Point mutations in an antibody Fv modelled against the chaperone NapD

The target was the chaperone NapD from Sutterella, represented by this sequence: MNCSAVLVVARPGRLDAAAEAVAQVEGVFVHQRDEDHDRLICTIEAETEREEVARFNAVSRLEPVLDASLLSHYVGLDADE

The starting Fv, with its heavy chain (HC) and light chain (LC) each numbered sequentially, was: VH: QVQLQESGPGLVAPSQSLSITCTVSGFSLSDYDVNWVRQPPGKGLEWLGMIKDDGDIYYNSALKSRLSISKDNSKSQVFLKMNSLHTDDTARYYCARELFKILAYWGQGTTVTVSS VL: DIVLTQSPASLSASVGETVTITCRASGNVGLKLAWYQQKQGKSPQLLVYYTSLLADGVPSRFSGSGSGTQYSLKINSLQPDDFGSYYCQHSYGNTVTFGGGTKLEIK

Computed backbone of the complex, before any changes:
């Protein structure tokens, strides 16, 4: 299980559209909105790095999304330790 | 295991063309972007361009007129071609795979010398 | 296009010292700034990505920080294996830019 926290910056005035579009991407969850700066705090969850990268790229390419950036990244940490 | 390996001609004459092949393993070119970077002797890193998972290509604007990047997903190969070589094109040439838009995995590089 | 200016261009330091290398961007890079280490004759290796995230296997004595246009790489308690060149890198949209590099040499 891979998990990333992602900061999504919406195009100006497009925060609601960005939140709706981001929520439609599989494994991507909107947790907080920063309406003052048109930003979302999201998580991306995936079983593999390949899936995680694909979902990150999909978020970055959404029309109301201006930019996506990693805040944190966790790989395989829920395995036996 | 993600691996990238560059293969090039070693020595090339000025005004000729350079062709370098990046052979990858441990991932599919349909899932990841690959970048080309060069480093002249004793100098810094210079980005040349990228080919994206979907096939879109972007170039360093200063070199765009001389560069061509392509790939063959089925052969796991990415190709760099540079025309009209100068001695200033002498460098070590790298390919690198992106992870979250960061160049996380690099090949060993291949040295190309442009000399008469 | 974003230009990355690294300073210092070269730095001499002793084992055990703490050093800081800076990377100034000509515009806001949105935390998409990475640091690479390159030992002589080797390929660059990723140290830090997205400003402060350590790549796998990188010791915690390396740390990155910054925001906006100003970013830093800090190396605590220098080890002999830390000497080499360091590059910052930015990618935004579909372009990639490297800083000019910092050569870290043993004093």
């Amino acid at each position: 299980m891979n998990c990333s926290a992602v900061l999504v910056v919406a195009r100006p005035g497009r925060l609601d559209a960005a939140a709706e579009a981001v929520a439609q991407v599989e494994g991507v969850f909107v947790h907080q909105r920063d309406e003052d700066h048109d930003r979302l705090i999201c998580t991306i969850e995936a079983e593999t790095e390949r899936e995680e990268v694909a979902r990150f790229n999909a978020v970055s390419r959404l029309e109301p999304v201006l930019d996506a950036s990693l805040l944190s990244h966790y790989v395989g940490l829920d395995a036996d330790e | 295991q993600v691996q990238l390996q560059e293969s090039g001609p070693g020595l090339v004459a000025p005004s000729q063309s350079l062709s370098i092949t990046c052979t990858v393993s441990g991932f599919s070119l349909s899932d990841y972007d690959v970048n080309w970077v060069r480093q002249p002797p004793g100098k810094g890193l210079e980005w040349l361009g990228m080919i994206k998972d979907d096939g879109d290509i972007y170039y360093n604007s200063a070199l765009k007129s001389r560069l061509s990047i392509s790939k063959d997903n089925s052969k796991s190969q990415v190709f760099l071609k540079m025309n009209s070589l100068h001695t200033d094109d002498t460098a070590r040439y790298y390919c690198a795979r992106e992870l979250f838009k960061i160049l996380a995995y690099w090949g060993q590089g291949t040295t190309v010398t442009v000399s008469s | 296009d974003i230009v990355l200016t690294q300073s210092p261009a070269s730095l001499s330091a002793s084992v055990g010292e703490t050093v800081t290398i800076t990377c100034r961007a000509s515009g806001n890079v949105g935390l998409k700034l990475a640091w690479y280490q390159q030992k002589q004759g080797k390929s660059p290796q990723l140290l830090v990505y997205y400003t402060s995230l350590l790549a796998d296997g990188v010791p915690s004595r390396f740390s990155g920080s910054g925001s906006g246009t100003q970013y830093s790489l800090k190396i605590n308690s220098l080890q002999p294996d830390d000497f080499g060149s360091y590059y910052c890198q930015h990618s935004y949209g579909n372009t990639v830019t490297f800083g000019g590099g910092t050569k870290l040499e043993i004093k």

All structures and effects on binding described here came from computation, and none from experiment.

The first variant placed asparagine instead of LC Lys32 and phenylalanine instead of LC Tyr92, and the predicted consequence for complex formation was a gain. The lysine, in CDR-L1, had formed a salt bridge with target Asp67 and a hydrogen bond to the backbone of target Ala68, whereas the shorter asparagine rested against target Ser69. In CDR-L3, the tyrosine had only grazed target Leu66, but phenylalanine lay against both Leu66 and Asp67, perhaps fitting more closely without the hydroxyl. The binder also shifted, bringing HC Asp54 into a salt bridge with target Arg61 and HC Asp53 into a hydrogen bond with target Asn57. Neither mutation could be credited alone, and both entered the parent sequence.

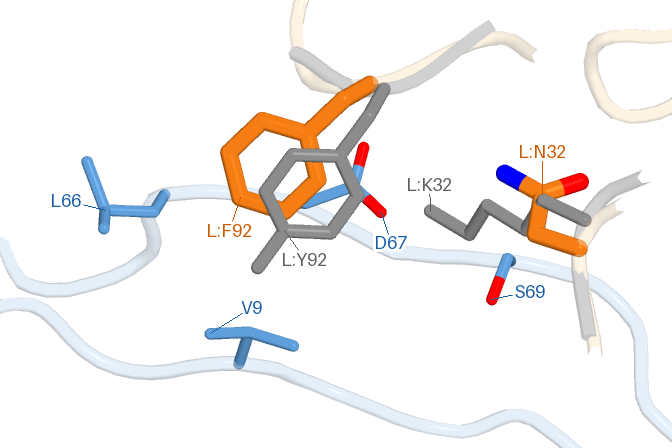
LC Lys32 to Asn and Tyr92 to Phe near target Val9, Leu66, Asp67 and Ser69, with the old binder laid onto the new pose, old side chains gray, new ones orange and target residues blue. In every panel, a dashed line is a polar contact in that particular model; the discussion ignores those that don't recur across predictions.

In silico, arginine in place of HC Tyr32 lowered affinity sharply. This CDR-H1 tyrosine had hydrogen-bonded to Glu49 and leaned on Val53, both in a target helix. Arginine might in principle pair with the glutamate, but the variant could not be placed reliably on the target. A flexible, charged side chain was probably a poor substitute for a ring that both covered a hydrophobic residue and positioned a hydroxyl.

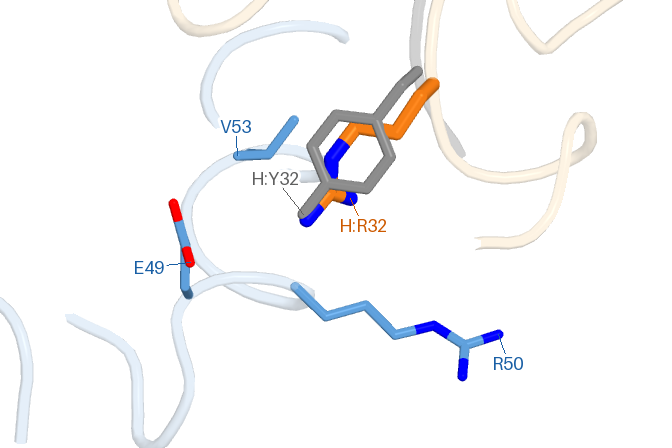
HC Tyr32 to Arg beside target Glu49, Arg50 and Val53.

The binder was next modified with methionine in place of LC Asn32, and its predicted affinity fell steeply. The asparagine had sat against Ser69 on a target strand, and with methionine no dependable complex emerged. Length alone was an unlikely cause, since lysine had been accommodated here. The loss of a good hydrogen-bond donor in polar surroundings was more plausible.

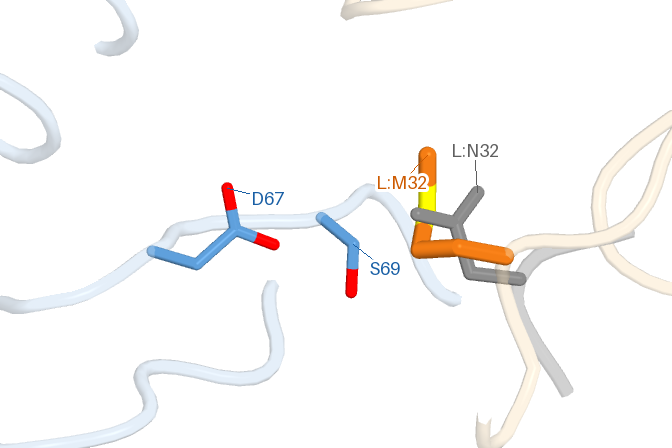
LC Asn32 to Met beside target Asp67 and Ser69.

Glycine in place of HC Asp54, together with glutamine in place of LC Gly93, made essentially no difference to modelled complex formation. The first mutation removed the salt bridge between that CDR-H2 position and target Arg61. With the second, a backbone hydrogen bond to target Asp67 gave way to glancing contact with target Arg11 and Leu66. The pose shifted, and LC Tyr50 settled against target Ser69, which may have offset these losses. The parent sequence was retained.

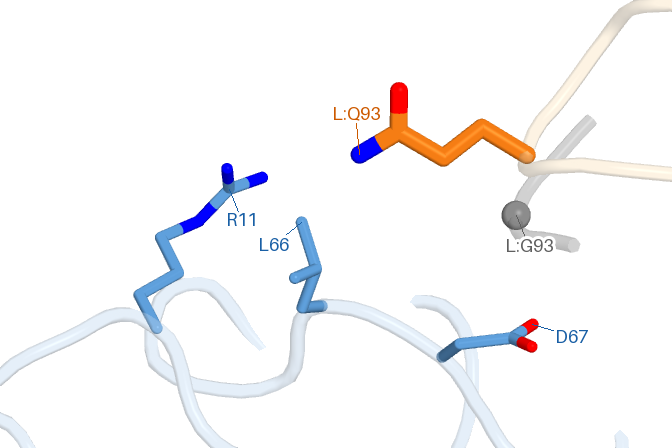
LC Gly93 to Gln near target Arg11, Leu66 and Asp67.

In silico, glutamine in place of LC Gly93 on its own left affinity about where it was. This time the backbone hydrogen bond to target Asp67 survived, and the new side chain lay along target Leu66 and bonded to its backbone. The added contacts brought no evident benefit, and the mutation was not kept. Read alongside the previous variant, this suggested that HC Asp54 contributed little.

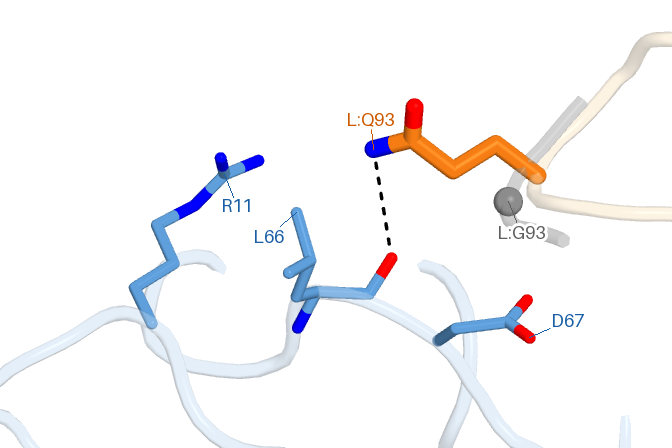
LC Gly93 to Gln as a single mutation, with target Arg11, Leu66 and Asp67.

With methionine in place of LC Leu53 and isoleucine in place of LC Phe92, predicted affinity dropped severely. The CDR-L2 leucine had been in only light contact with target Leu71 and Ser72, while the phenylalanine had covered target Leu66 and Asp67. The model gave no trustworthy arrangement for the pair. Exchanging a flat ring for a β-branched side chain may have spoiled the fit, although the methionine could not be excluded as the cause.

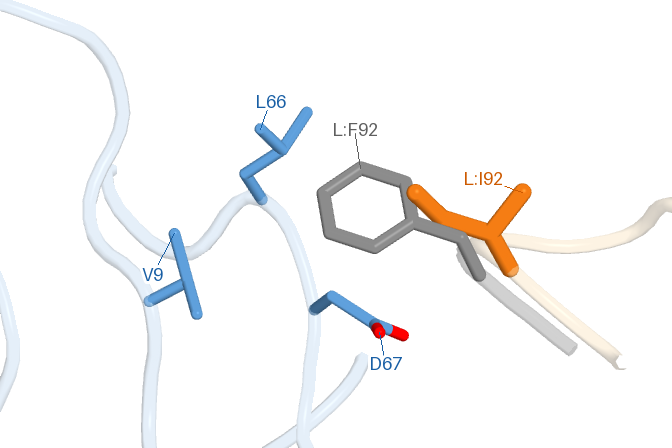
LC Phe92 to Ile near target Val9, Leu66 and Asp67.

Tyrosine in place of LC Asn32 meant a large loss in predicted complex formation. Where asparagine had fitted against target Ser69, the ring left the binder without a well-defined position. Tyrosine can donate a hydrogen bond, but only from the end of a bulky, rigid group. Like methionine, it was probably too hydrophobic, or wrongly shaped, for this polar site.

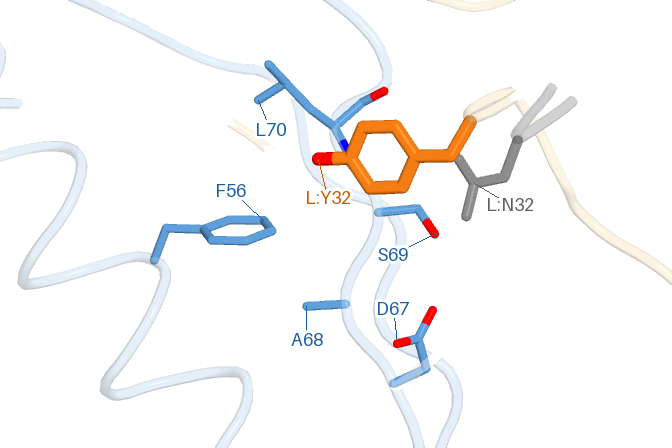
LC Asn32 to Tyr among target Phe56, Asp67, Ala68, Ser69 and Leu70.

In silico, serine in place of LC Val96 raised affinity substantially. Neither side chain at this CDR-L3 position made lasting contact with the target, so no direct interaction explained the result. Elsewhere, LC Leu31 came to rest on target Leu7 and Leu71, and LC Asn32 gained a hydrogen bond to target Asp67, while HC Asp53 lost its bond to target Asn57. The smaller, polar residue may have let the light-chain loops settle more closely on the target strands. The serine joined the parent sequence.

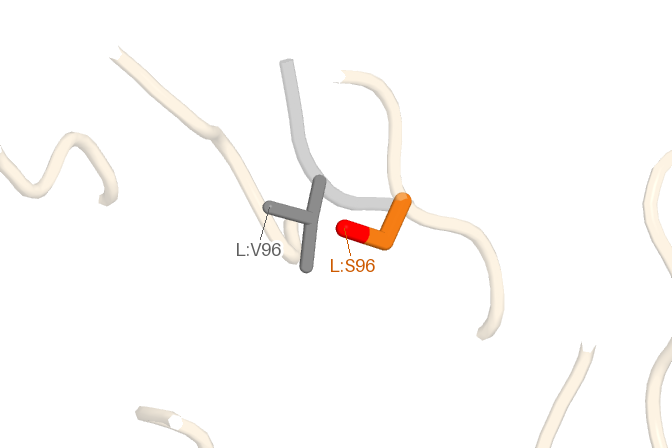
LC Val96 to Ser, with no target residue near enough to be drawn.

Glutamine was then introduced in place of HC Lys52, and predicted affinity rose. This CDR-H2 lysine had no persistent target contact in the parent sequence, and in the starting design it had lain close to the like charge of target Arg61. The neutral glutamine lay against that arginine, which formed a salt bridge with HC Asp33 and parted from HC Asp54. Relief of charge repulsion was a reasonable interpretation, and the mutation was carried forward.

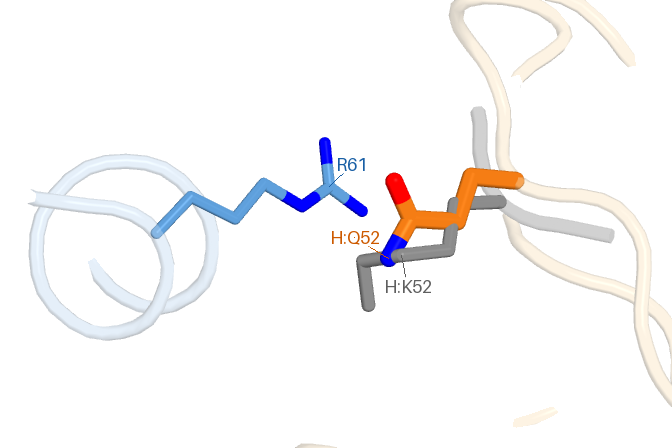
HC Lys52 to Gln beside target Arg61.

Glutamate in place of HC Gln52, combined with aspartate in place of HC Glu98, brought a large loss in modelled complex formation. The glutamate kept the contact with target Arg61 and added a salt bridge to it, and HC Asp31 gained another with target Arg50. Position 98, in CDR-H3, had no regular target contact in either form. The contacts therefore did not account for the loss. Crowding of negative charge near HC Asp33 and Asp53 was one possibility, and a disturbed CDR-H3 another.

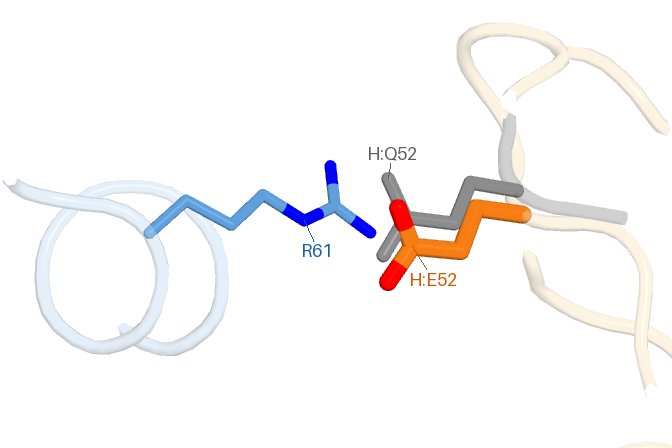
HC Gln52 to Glu beside target Arg61.

In silico, valine in place of HC Tyr32 greatly weakened binding. The hydrogen bond to target Glu49 and the contact with target Val53 both disappeared, presumably because valine was too short to reach. A new salt bridge between HC Asp31 and target Arg50 did not compensate. Taken with the arginine variant, this suggested that neither charge nor hydrophobicity alone could stand in for the tyrosine.

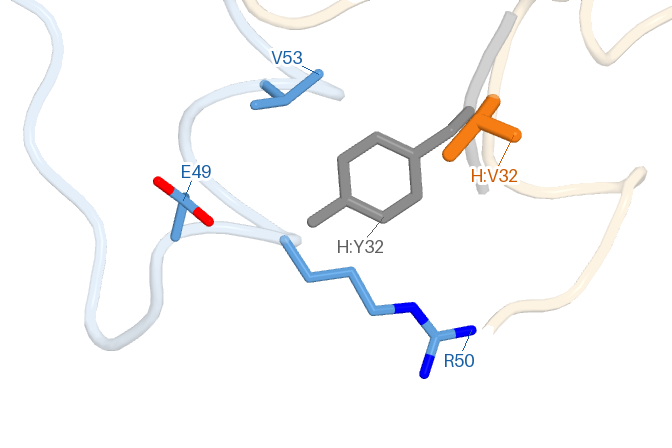
HC Tyr32 to Val near target Glu49, Arg50 and Val53.

When the binder received leucine in place of LC Thr95, its predicted affinity held steady. Neither residue engaged the target consistently, and the rest of the interface was unaltered. Although adjacent to LC Ser96, this position seemed indifferent to the exchange, and the parent sequence kept its threonine.

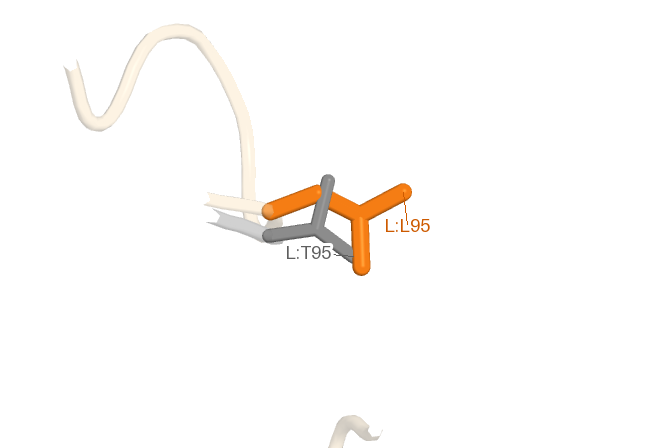
LC Thr95 to Leu, with no target residue within drawing distance.

Arginine in place of HC Tyr32, now paired with tyrosine in place of HC Lys101, caused a heavy loss in predicted complex formation. Besides the tyrosine's hold on target Glu49 and Val53, this removed a CDR-H3 lysine that had laid its aliphatic chain on target Phe56 and formed a salt bridge with target Asp67. No credible binding mode was found. Since the arginine had been very damaging alone in an earlier parent sequence, the effect of the mutation at position 101 remained unresolved.

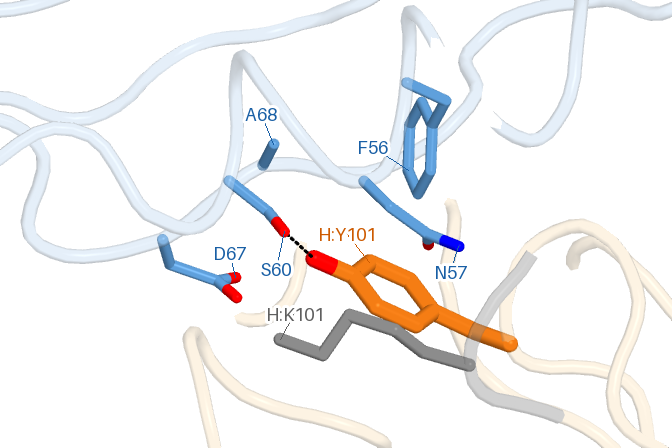
HC Lys101 to Tyr among target Phe56, Asn57, Ser60, Asp67 and Ala68.

In silico, proline in place of HC Arg97 with aspartate in place of LC Gly93 reduced affinity drastically. The arginine had only skimmed target Glu49, and the proline merely brushed target Leu77. The aspartate lost the backbone hydrogen bond that glycine had made to target Asp67. Other contacts were also lost, including those of HC Tyr32 with target Glu49, HC Gln52 with target Arg61 and LC Leu31 with target Leu71. Proline may have distorted the base of CDR-H3, and the aspartate may have been repelled by target Asp67, but the two effects were not separated.

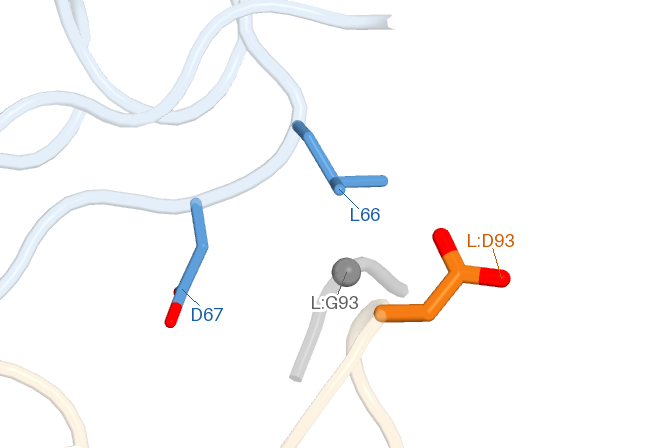
LC Gly93 to Asp near target Leu66 and Asp67.

Tyrosine was substituted for both HC Asp53 and HC Phe100, and predicted affinity fell a long way. The aspartate had formed a salt bridge with target Arg61. The phenylalanine, in CDR-H3, had nestled among Glu52, Val53 and Phe56 of the target helix and Leu70 and His73 of the target strand. The variant had no reliably modelled position on the target. An added hydroxyl may have been hard to house in that partly hydrophobic pocket, though the missing salt bridge could also have been responsible.

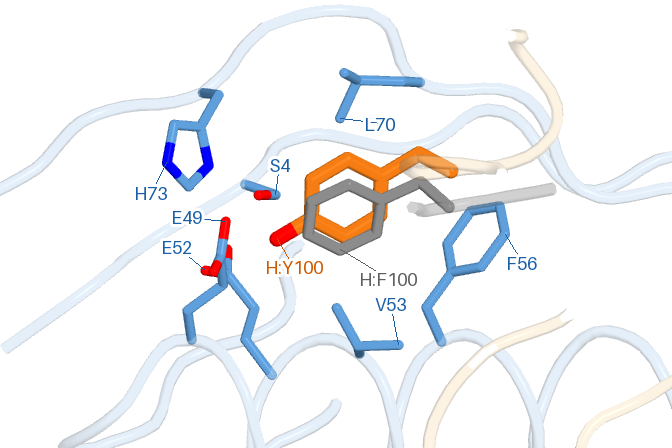
HC Phe100 to Tyr among target Ser4, Glu49, Glu52, Val53, Phe56, Leu70 and His73.

The best design overall carried LC Asn32, LC Phe92, LC Ser96 and HC Gln52. Its interface was modelled with confidence, and it was predicted to bind far better than the starting Fv. Its sequence was: VH: QVQLQESGPGLVAPSQSLSITCTVSGFSLSDYDVNWVRQPPGKGLEWLGMIQDDGDIYYNSALKSRLSISKDNSKSQVFLKMNSLHTDDTARYYCARELFKILAYWGQGTTVTVSS VL: DIVLTQSPASLSASVGETVTITCRASGNVGLNLAWYQQKQGKSPQLLVYYTSLLADGVPSRFSGSGSGTQYSLKINSLQPDDFGSYYCQHSFGNTSTFGGGTKLEIK

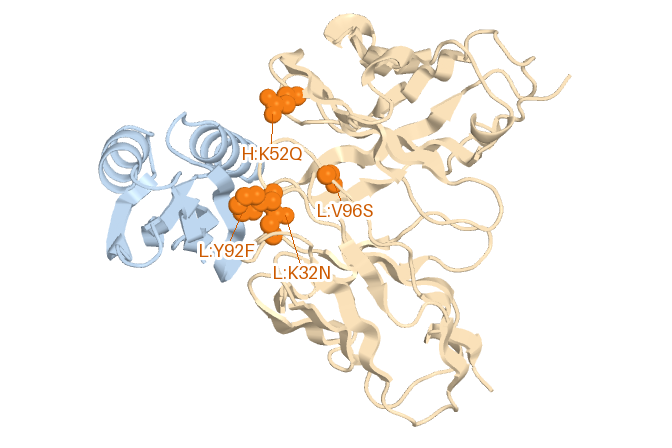
The whole final complex, with the target pale blue, the binder pale orange and the side chains that differ from the start shown as orange spheres.

The predictions favored a binder that spanned the target's helix and neighboring strands. On the helix, HC Tyr32 supplied a ring for target Val53 and a hydrogen bond for target Glu49, while HC Phe100 filled the pocket between helix and strand and HC Lys101 linked target Phe56 and Asp67. Target Arg61 was best met by neutral HC Gln52 alongside acidic HC Asp33 and Asp53. On the strands, the models favored hydrophobic cover for the target's leucines from LC Leu31, Tyr49, Tyr50, Leu53 and Phe92, with a compact polar residue at LC position 32 and a backbone hydrogen bond from LC position 93 for target Asp67. Behind the contact surface, serine was strongly preferred to valine at LC position 96.

The clearest things to avoid were arginine or valine at HC position 32, methionine or tyrosine at LC position 32, and a positive charge at HC position 52. Mutations at HC positions 53, 97, 98, 100 and 101 and LC position 53, like glutamate at HC position 52, isoleucine at LC position 92 and aspartate at LC position 93, fared badly only in pairs, so they warranted caution without individual blame. Additional salt bridges or hydrogen bonds did not by themselves ensure stronger predicted binding.